# Reading a minibinder interface on bacterial trehalose phosphatase

Target, bacterial trehalose phosphatase: MSNDRPLIFVDLDDTLFQTARKTPADIEKHVATLDISGNANGYMTNVQKSFAHWLLAHADVVPVTARSVEAYSRVKLPFTAGAICSHGGVMLDVMGRLDPDWNEQMKQTLASYQSRLHELSAATLAIGQEMGFSLRGWVVEEAQLFHYVVTKHNESDDSILTKVLAEMQARGLLDGMHIHGNGNNLAFLPEGLAKRYAVQEWLRRDLAINGERPVLGFGDSITDLGFMDECHWWATPARSQLAKMFVGAAHE

Starting minibinder, 68 residues: MEYWGYFMLVGGWLFVSLENASPESRQVIKEIQDYYQKYSGLLSEEEVKRELNRLFKKLVKLLKEDNQ

The two are predicted to dock like this:
């Protein structure tokens, strides 16, 4: 039977809310997220809060986030239509439970990476040590599956991670990976791990259950274009990198 | 508030319609993401920004044509 409510995939951080530093000064802020210690660390403006609740009232809203399931659980918005977490590695149903069929598919997709991710993490740390840099890092594990590598520096200059990355590429260590770098965060994701693939599968299932309906995608970054391209319409905050690139191109 | 036939800036958001997007436009979207995911940490910020700007200009032109 048909369901005519729009289906909306939304990124979370920097799309529906942001840290205090990124929130305009001199305006009222509403807590959107808590850190692991239970302290407020993500905020909405009045407009963001009203918009998010308007979406939740009128659509099936499905988060599509880099956040782990645990980090997602600290988001204070009342999502009830399921979620996609861990860069697309995990699907949660309407009850917030792990989708076992997707988990099994991801185990198959990432099977050849399971030992390699650990080797890659170790190599990254070793290269940093060779260069005289203090690094820390780990392999992100969720739902009994290793997903991707994260590395951070213990220094004062984020460009250290760019130097480490360049050396790893020069050694040919990154075949079959895509790279996500931002500030003090360098991530190596298997090419089969992406928000786009999780959204594609969600849409396949949704079409079978609900028939055709309007589909929208909300994100803030160029990496979100993959899942947003699966949608009929997409939106991005006007202050996002994506919006600036798009509007800049439209005016030149 | 701006309206260009395929996108709108309103309420602090940029909205873009892919409803009429051609296969060529969708291919450029894929090129943008693929380029960024491969090169954003490998090439200088200036090189990445220059190529992204070129690709976004191509996309905007195609989307405008798609919505004629």
């Amino acid at each position: 039977m048909s369901n005519d409510r729009p289906l909306i995939f939304v990124d979370l951080d920097d799309t529906l809310f942001q840290t205090a530093r990124k929130t305009p000064a001199d305006i009222e802020k509403h807590v959107a997220t808590l850190d692991i210690s239970g302290n407020a660390n993500g905020y909405m403006t009045n407009v963001q809060k009203s918009f998010a609740h308007w979406l939740l009232a009128h659509a099936d809203v499905v988060p599509v986030t880099a956040r782990s399931v645990e980090a997602y659980s600290r988001v204070k918005l009342p999502f009830t239509a399921g979620a996609i977490c861990s860069h697309g590695g995990v699907m949660l149903d309407v009850m917030g439970r792990l989708d076992p069929d997707w988990n099994e598919q991801m185990k198959q997709t990432l099977a050849s990476y399971q030992s390699r991710l650990h080797e890659l993490s170790a190599a990254t740390l070793a290269i940093g040590q060779e260069m005289g840099f203090s690094l820390r890092g780990w392999v992100v594990e969720e739902a009994q599956l290793f997903h991707y590598v994260v590395t951070k520096h213990n220094e004062s200059d984020d460009s250290i991670l760019t130097k480490v990355l360049a050396e790893m590429q020069a050694r040919g260590l990154l075949d079959g990976m895509h790279i996500h770098g931002n500030g003090n965060n360098l991530a190596f994701l298997p090419e089969g791990l992406a928000k786009r693939y999780a959204v594609q599968e969600w849409l396949r299932r949704d079409l079978a259950i609900n028939g055709e309906r309007p589909v929208l995608g909300f994100g803030d970054s160029i990496t979100d274009l993959g899942f947003m391209d699966e949608c009929h319409w997409w939106a991005t905050p006007a202050r996002s990198q994506l919006a600036k690139m798009f509007v800049g191109a439209a005016h030149e | 508030m701006e309206y260009w036939g395929y996108f709108m800036l309103v309420g602090g958001w940029l909205f873009v319609s892919l409803e009429n997007a051609s296969p060529e436009s969708r291919q450029v979207i894929k090129e943008i993401q693929d380029y960024y995911q491969k090169y954003s940490g490998l090439l200088s910020e200036e090189e990445v920004k220059r190529e992204l700007n070129r690709l976004f200009k191509k996309l905007v032109k195609l989307l405008k044509e798609d919505n004629q």

The site centers on a target strand, Trp233 to Pro237, which pairs with the binder's second strand through backbone hydrogen bonds. The binder's two helices lie against neighboring target helices, around Ile222 and Phe246. All structures and binding effects here are computed, and none is measured in a laboratory.

Each candidate makes one replacement in the working design, the best so far.

## 1. What does N53W do in the second helix?

Computed binding hardly moves, and the starting sequence remains the working design. Asn53 only grazes the target's Met245 and Ala249, whereas tryptophan lies against both, plus Gly248 and Glu252. Binder Lys57 loses its packing on Glu252, which may offset the added contact.

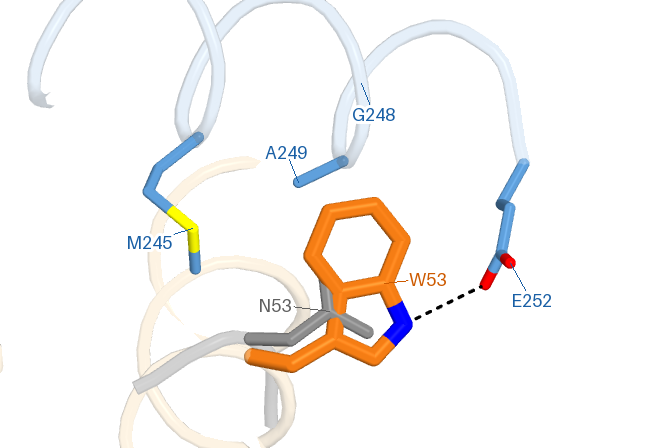
N53W beside target Met245, Gly248, Ala249 and Glu252, with the old side chain gray, the new one orange and target residues blue. In every panel, a dashed line is a polar contact in that particular model; the text follows the consensus of the predictions, so the two can differ.

## 2. How does W13I fare in the second strand?

It is predicted to weaken binding and is dropped. Trp13 spreads across the target's Thr15, Phe51, Phe218, Ala235, Thr236 and Pro237, while isoleucine reaches only Phe51. A compact hydrophobic side chain apparently cannot cover what the broad ring does.

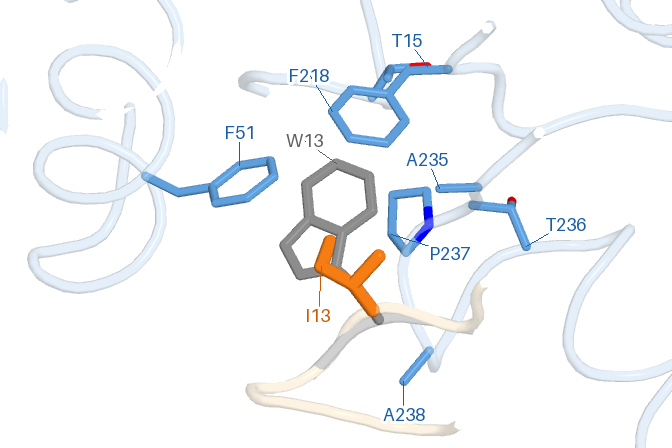
W13I among target Thr15, Phe51, Phe218 and Pro237.

## 3. What follows from G41M in the first helix?

Computed binding goes up sharply, and this candidate becomes the working design. Gly41, with no side chain, just brushes the target's Thr162 and Leu165. Methionine settles against Leu165, Gly181 and Leu186, probably burying a hydrophobic patch that glycine leaves open.

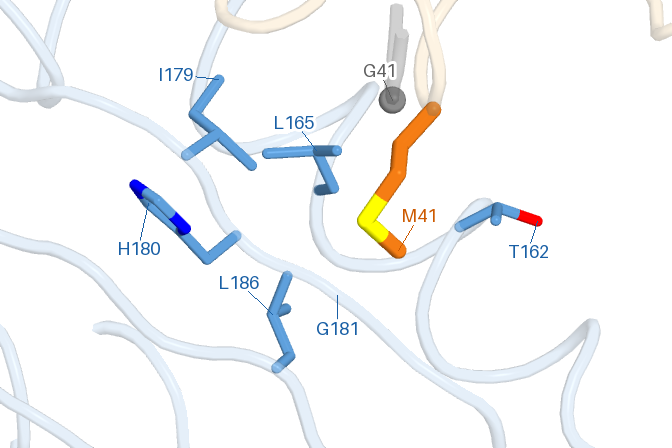
G41M with target Thr162, Leu165, Gly181 and Leu186.

## 4. How does the second strand respond to F15R?

The candidate scores far below the working design. Phe15 rests on the target's Ala235, but arginine merely skims Trp234. Binder Phe7, Leu9 and Leu14 also lose contacts on the target helix bearing Val247 and Ala250. A charged chain seems ill suited to this nonpolar spot and may unsettle both strands.

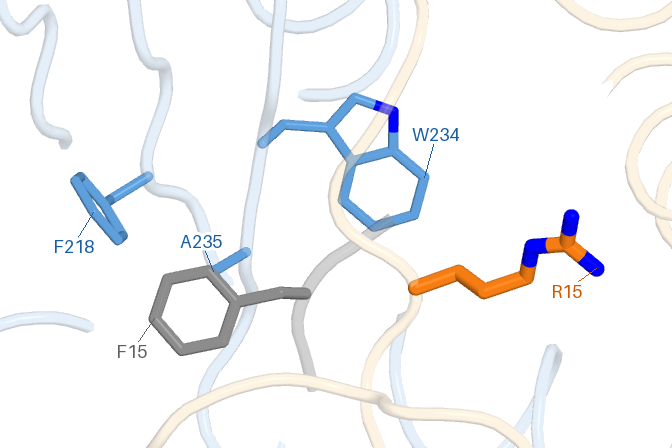
F15R near target Phe218, Trp234 and Ala235.

## 5. What happens with W13S?

Computed binding goes down steeply, so Trp13 stays. Serine gives up all of the ring's packing and scarcely reaches the target's Ala238. Binder Tyr6 and Val16 also come away from target Phe246, and Leu14 from Val247, suggesting that tryptophan helps seat its neighbors.

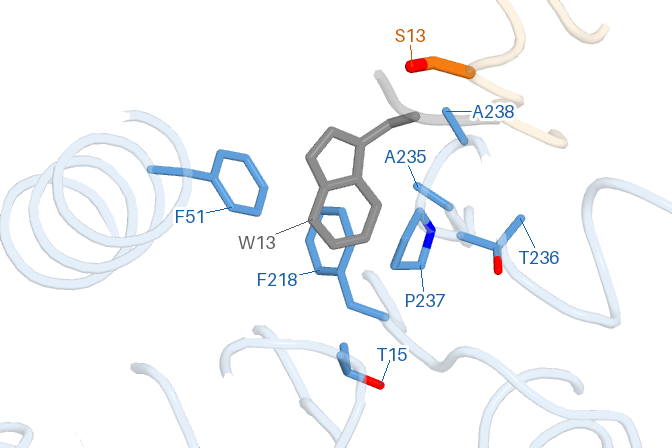
W13S with target Phe51, Phe218, Pro237 and Ala238.

## 6. And W13Y, at the same position?

This replacement is predicted to weaken binding and is set aside. Tyrosine keeps the contacts with target Phe51, Phe218, Thr236 and Pro237, and hydrogen-bonds to the backbone of Thr15. However, packing on Thr15 and Ala235 goes, as does binder Leu9's contact with Val247. The larger tryptophan ring appears to be worth more than the new bond.

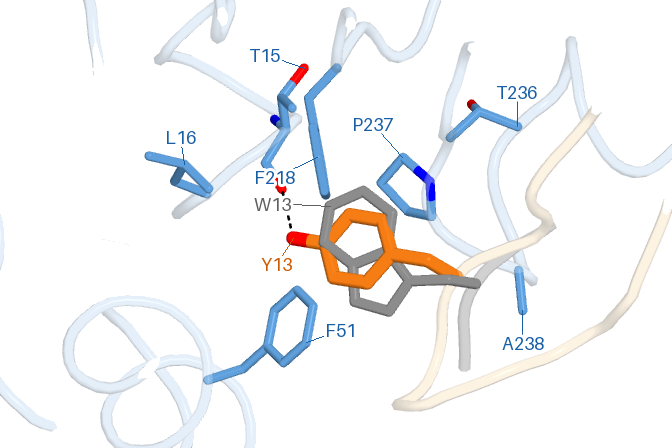
W13Y among target Thr15, Phe51, Phe218, Thr236 and Pro237.

## 7. What does K49H bring to the second helix?

Predicted binding stays level, and the working design keeps lysine. Histidine leans on the target's Met245, which Lys49 hardly reaches, while binder Gln37 loses contact with target His178. The exchange yields no clear benefit.

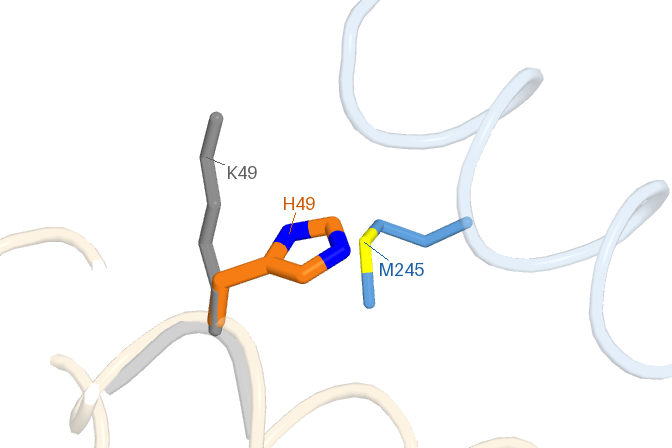
K49H next to target Met245.

## 8. How does E19Y play out in the loop after the second strand?

The candidate scores below the working design. Like Glu19, tyrosine makes a backbone hydrogen bond with the target's His232 and touches Trp233, and it adds packing on His232. These contacts do not explain the decline, so glutamate stays without a clear structural reason.

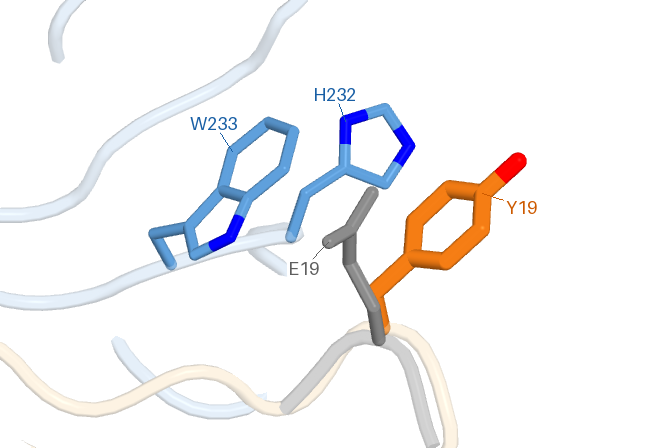
E19Y alongside target His232 and Trp233.

## 9. What is the effect of K57A in the second helix?

Computed binding is essentially unchanged, and the replacement is not adopted. Lys57 lies against the target's Ala249 and forms a salt bridge with Glu252; alanine keeps only a faint touch on Ala249. The bridge likely contributes little, as is common where water competes for charged groups.

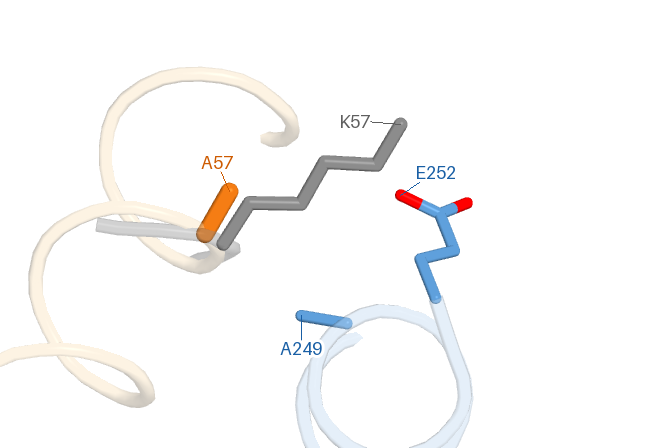
K57A facing target Ala249 and Glu252.

## 10. Where does Q33A, in the first helix, lead?

It is predicted to strengthen binding and joins Met41 in the working design. Gln33 hydrogen-bonds to the backbone of the target's Thr223 and Gly226. Alanine gives up those bonds and sits against Leu225, which binder Phe56 now also reaches, although binder Leu52 leaves Ile222. A small, helix-favoring residue may let the surfaces fit more snugly.

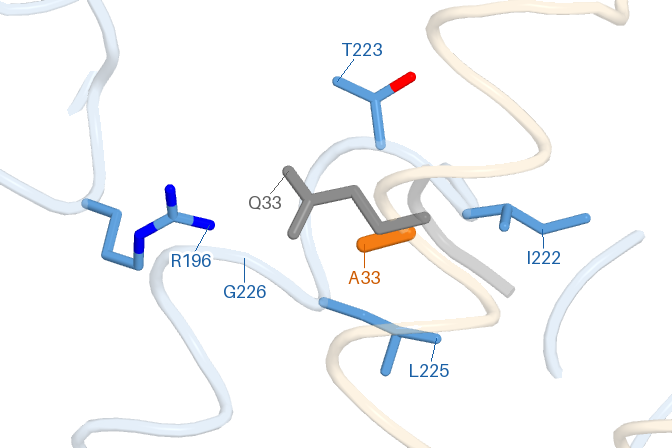
Q33A with target Thr223, Leu225 and Gly226.

## 11. What about I29M, one helical turn away?

Computed binding goes up, and Met29 is carried forward. Ile29 touches the target's Leu225 and Asp229; methionine keeps Asp229 and trades Leu225 for Trp234. Binder Arg26 loses its salt bridge with Asp229 but gains a hydrogen bond to the backbone of Cys231, while binder Lys30 and Gln37 pick up target Arg196 and Thr223, respectively. The longer, flexible chain plausibly helps by reaching the aromatic ring.

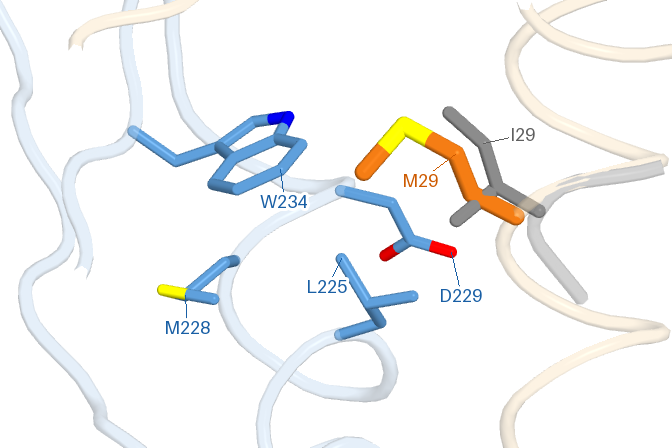
I29M among target Leu225, Asp229 and Trp234.

## 12. How does L14A affect the second strand?

The candidate scores far below the working design. Leu14 nestles among the target's Trp234, Thr236, Ala243, Phe246 and Val247. Alanine preserves the backbone hydrogen bond with Thr236 but none of this packing, probably leaving a cavity that strand pairing cannot make up for.

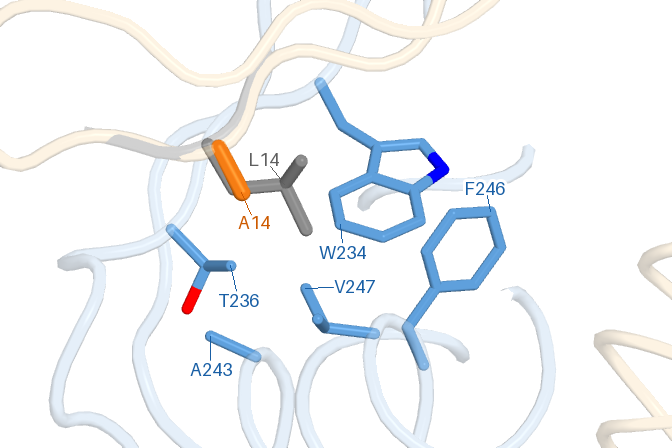
L14A with target Trp234, Thr236, Ala243, Phe246 and Val247.

## 13. What comes of F7Y in the first strand?

Computed binding holds about steady, so Phe7 is retained. Both rings rest on the target's Phe246 and Ala250, and tyrosine adds a hydrogen bond to His251. That bond may only repay the cost of taking the hydroxyl out of water.

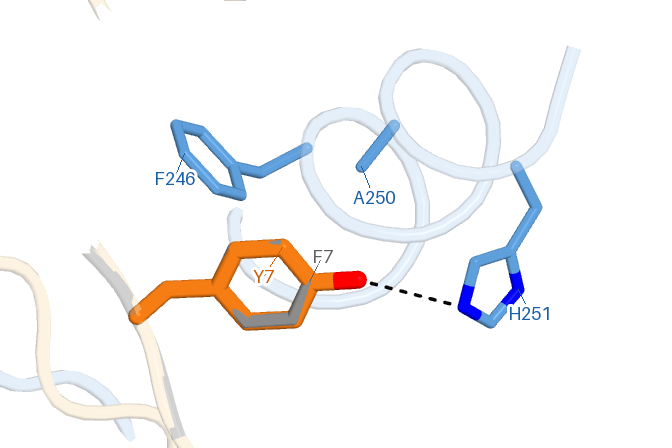
F7Y beside target Phe246, Ala250 and His251.

## 14. How does L9M compare, on the same strand?

The candidate scores about even with the working design and is not kept. Leu9 contacts the target's Val247, while methionine contacts Ala238 instead. One small hydrophobic contact seems to stand in for another.

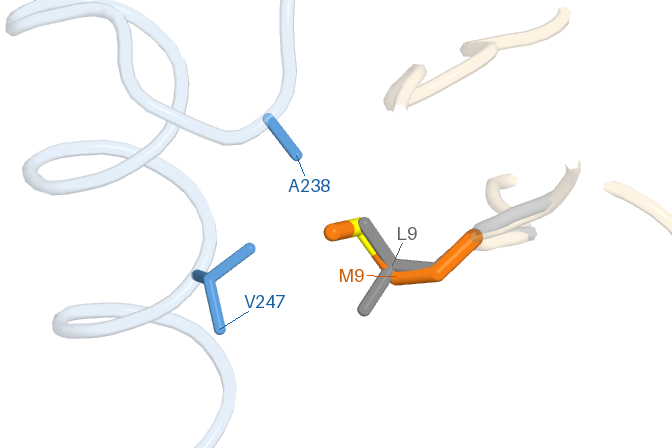
L9M near target Ala238 and Val247.

## 15. What does L14W do?

Computed binding goes down, and Leu14 stays. Tryptophan keeps the backbone bond to the target's Thr236 and touches Ala238 and Val247, but loses leucine's packing on Trp234, Thr236, Ala243 and Phe246. Binder Met29 also leaves Trp234, and a new salt bridge from binder Lys38 to target Glu191 does not compensate. The ring is probably too bulky for a pocket that alanine underfills.

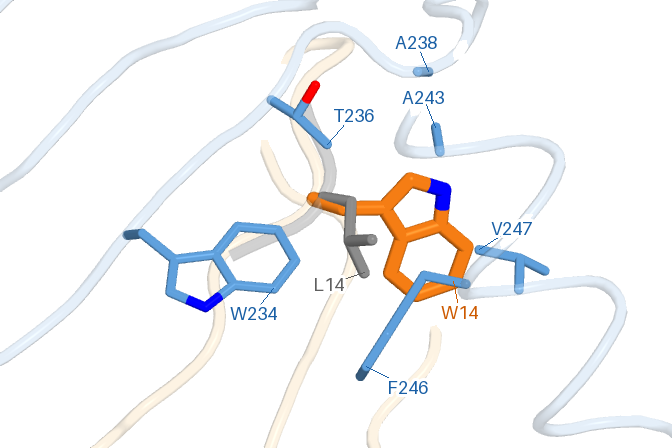
L14W amid target Trp234, Ala238, Phe246 and Val247.

## 16. How does the first strand take F7I?

The replacement is predicted to weaken binding and is discarded. Isoleucine holds the target's Phe246 but misses Ala250, and binder Tyr6 and Leu9 lose their contacts with Phe246 and Val247, respectively. Since tyrosine is tolerated here, an aromatic ring seems the useful feature.

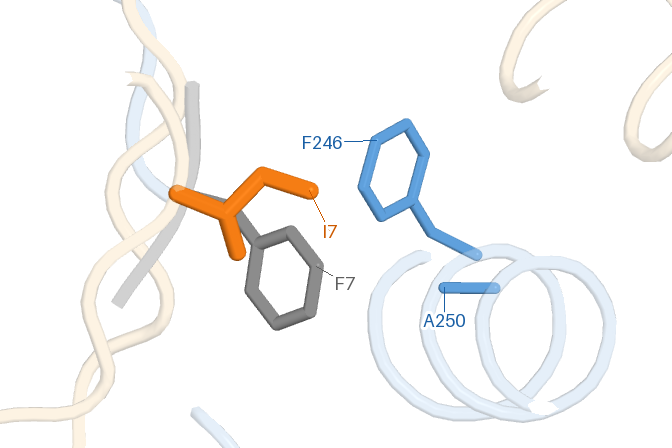
F7I with target Phe246 and Ala250.

## 17. What is the result of M29N?

The candidate scores below the working design, so Met29 remains. Asparagine hydrogen-bonds to the target's Asp229 but no longer reaches Trp234, and binder Arg26 loses its bond to the Cys231 backbone. Isoleucine also lacks both contacts, supporting the inference that methionine's reach matters.

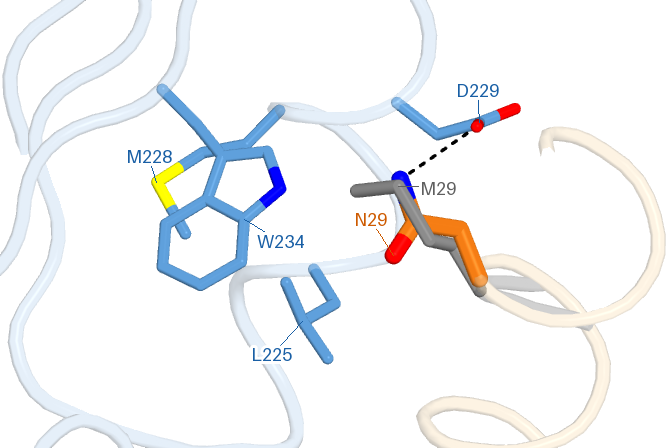
M29N near target Asp229 and Trp234.

## What this target wants from a binder

The best design carries G41M, Q33A and I29M. Its computed binding is far above that of the start, and its interface is predicted with confidence.

Final sequence: MEYWGYFMLVGGWLFVSLENASPESRQVMKEIADYYQKYSMLLSEEEVKRELNRLFKKLVKLLKEDNQ

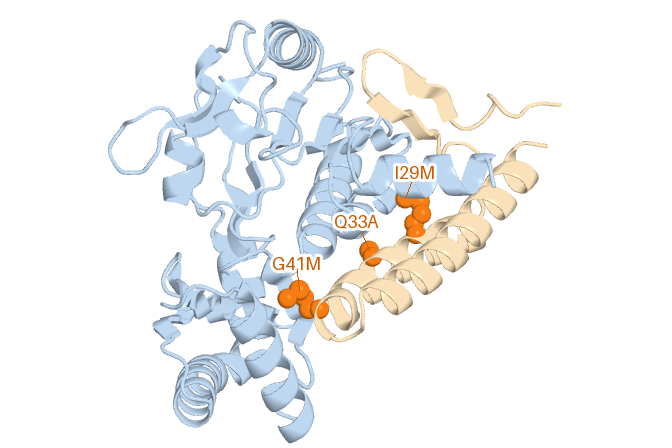
The final complex, with the target pale blue, the binder pale orange and the side chains that differ from the start as orange spheres.

The predictions favor a binder strand paired with the target's and anchored by well-fitted hydrophobic side chains: Trp13 against target Phe51, Phe218 and Pro237, Leu14 in the pocket by Phe246 and Val247, and Phe15 on Ala235. Binder position 7 prefers an aromatic ring across target Phe246 and Ala250.

In the binder's first helix, they favor methionine at 41 to cover target Leu165 and Leu186, a small alanine at 33 beside Leu225, and methionine at 29 to reach Trp234. Binder positions 9, 49, 53 and 57 appear indifferent to the replacements tried.

The predictions argue against shrinking binder position 13, making 14 much smaller or larger, and placing arginine at 15, isoleucine at 7, tyrosine at 19 or asparagine at 29. Here, nonpolar side chains of the right shape count for more in computed binding than added hydrogen bonds or salt bridges.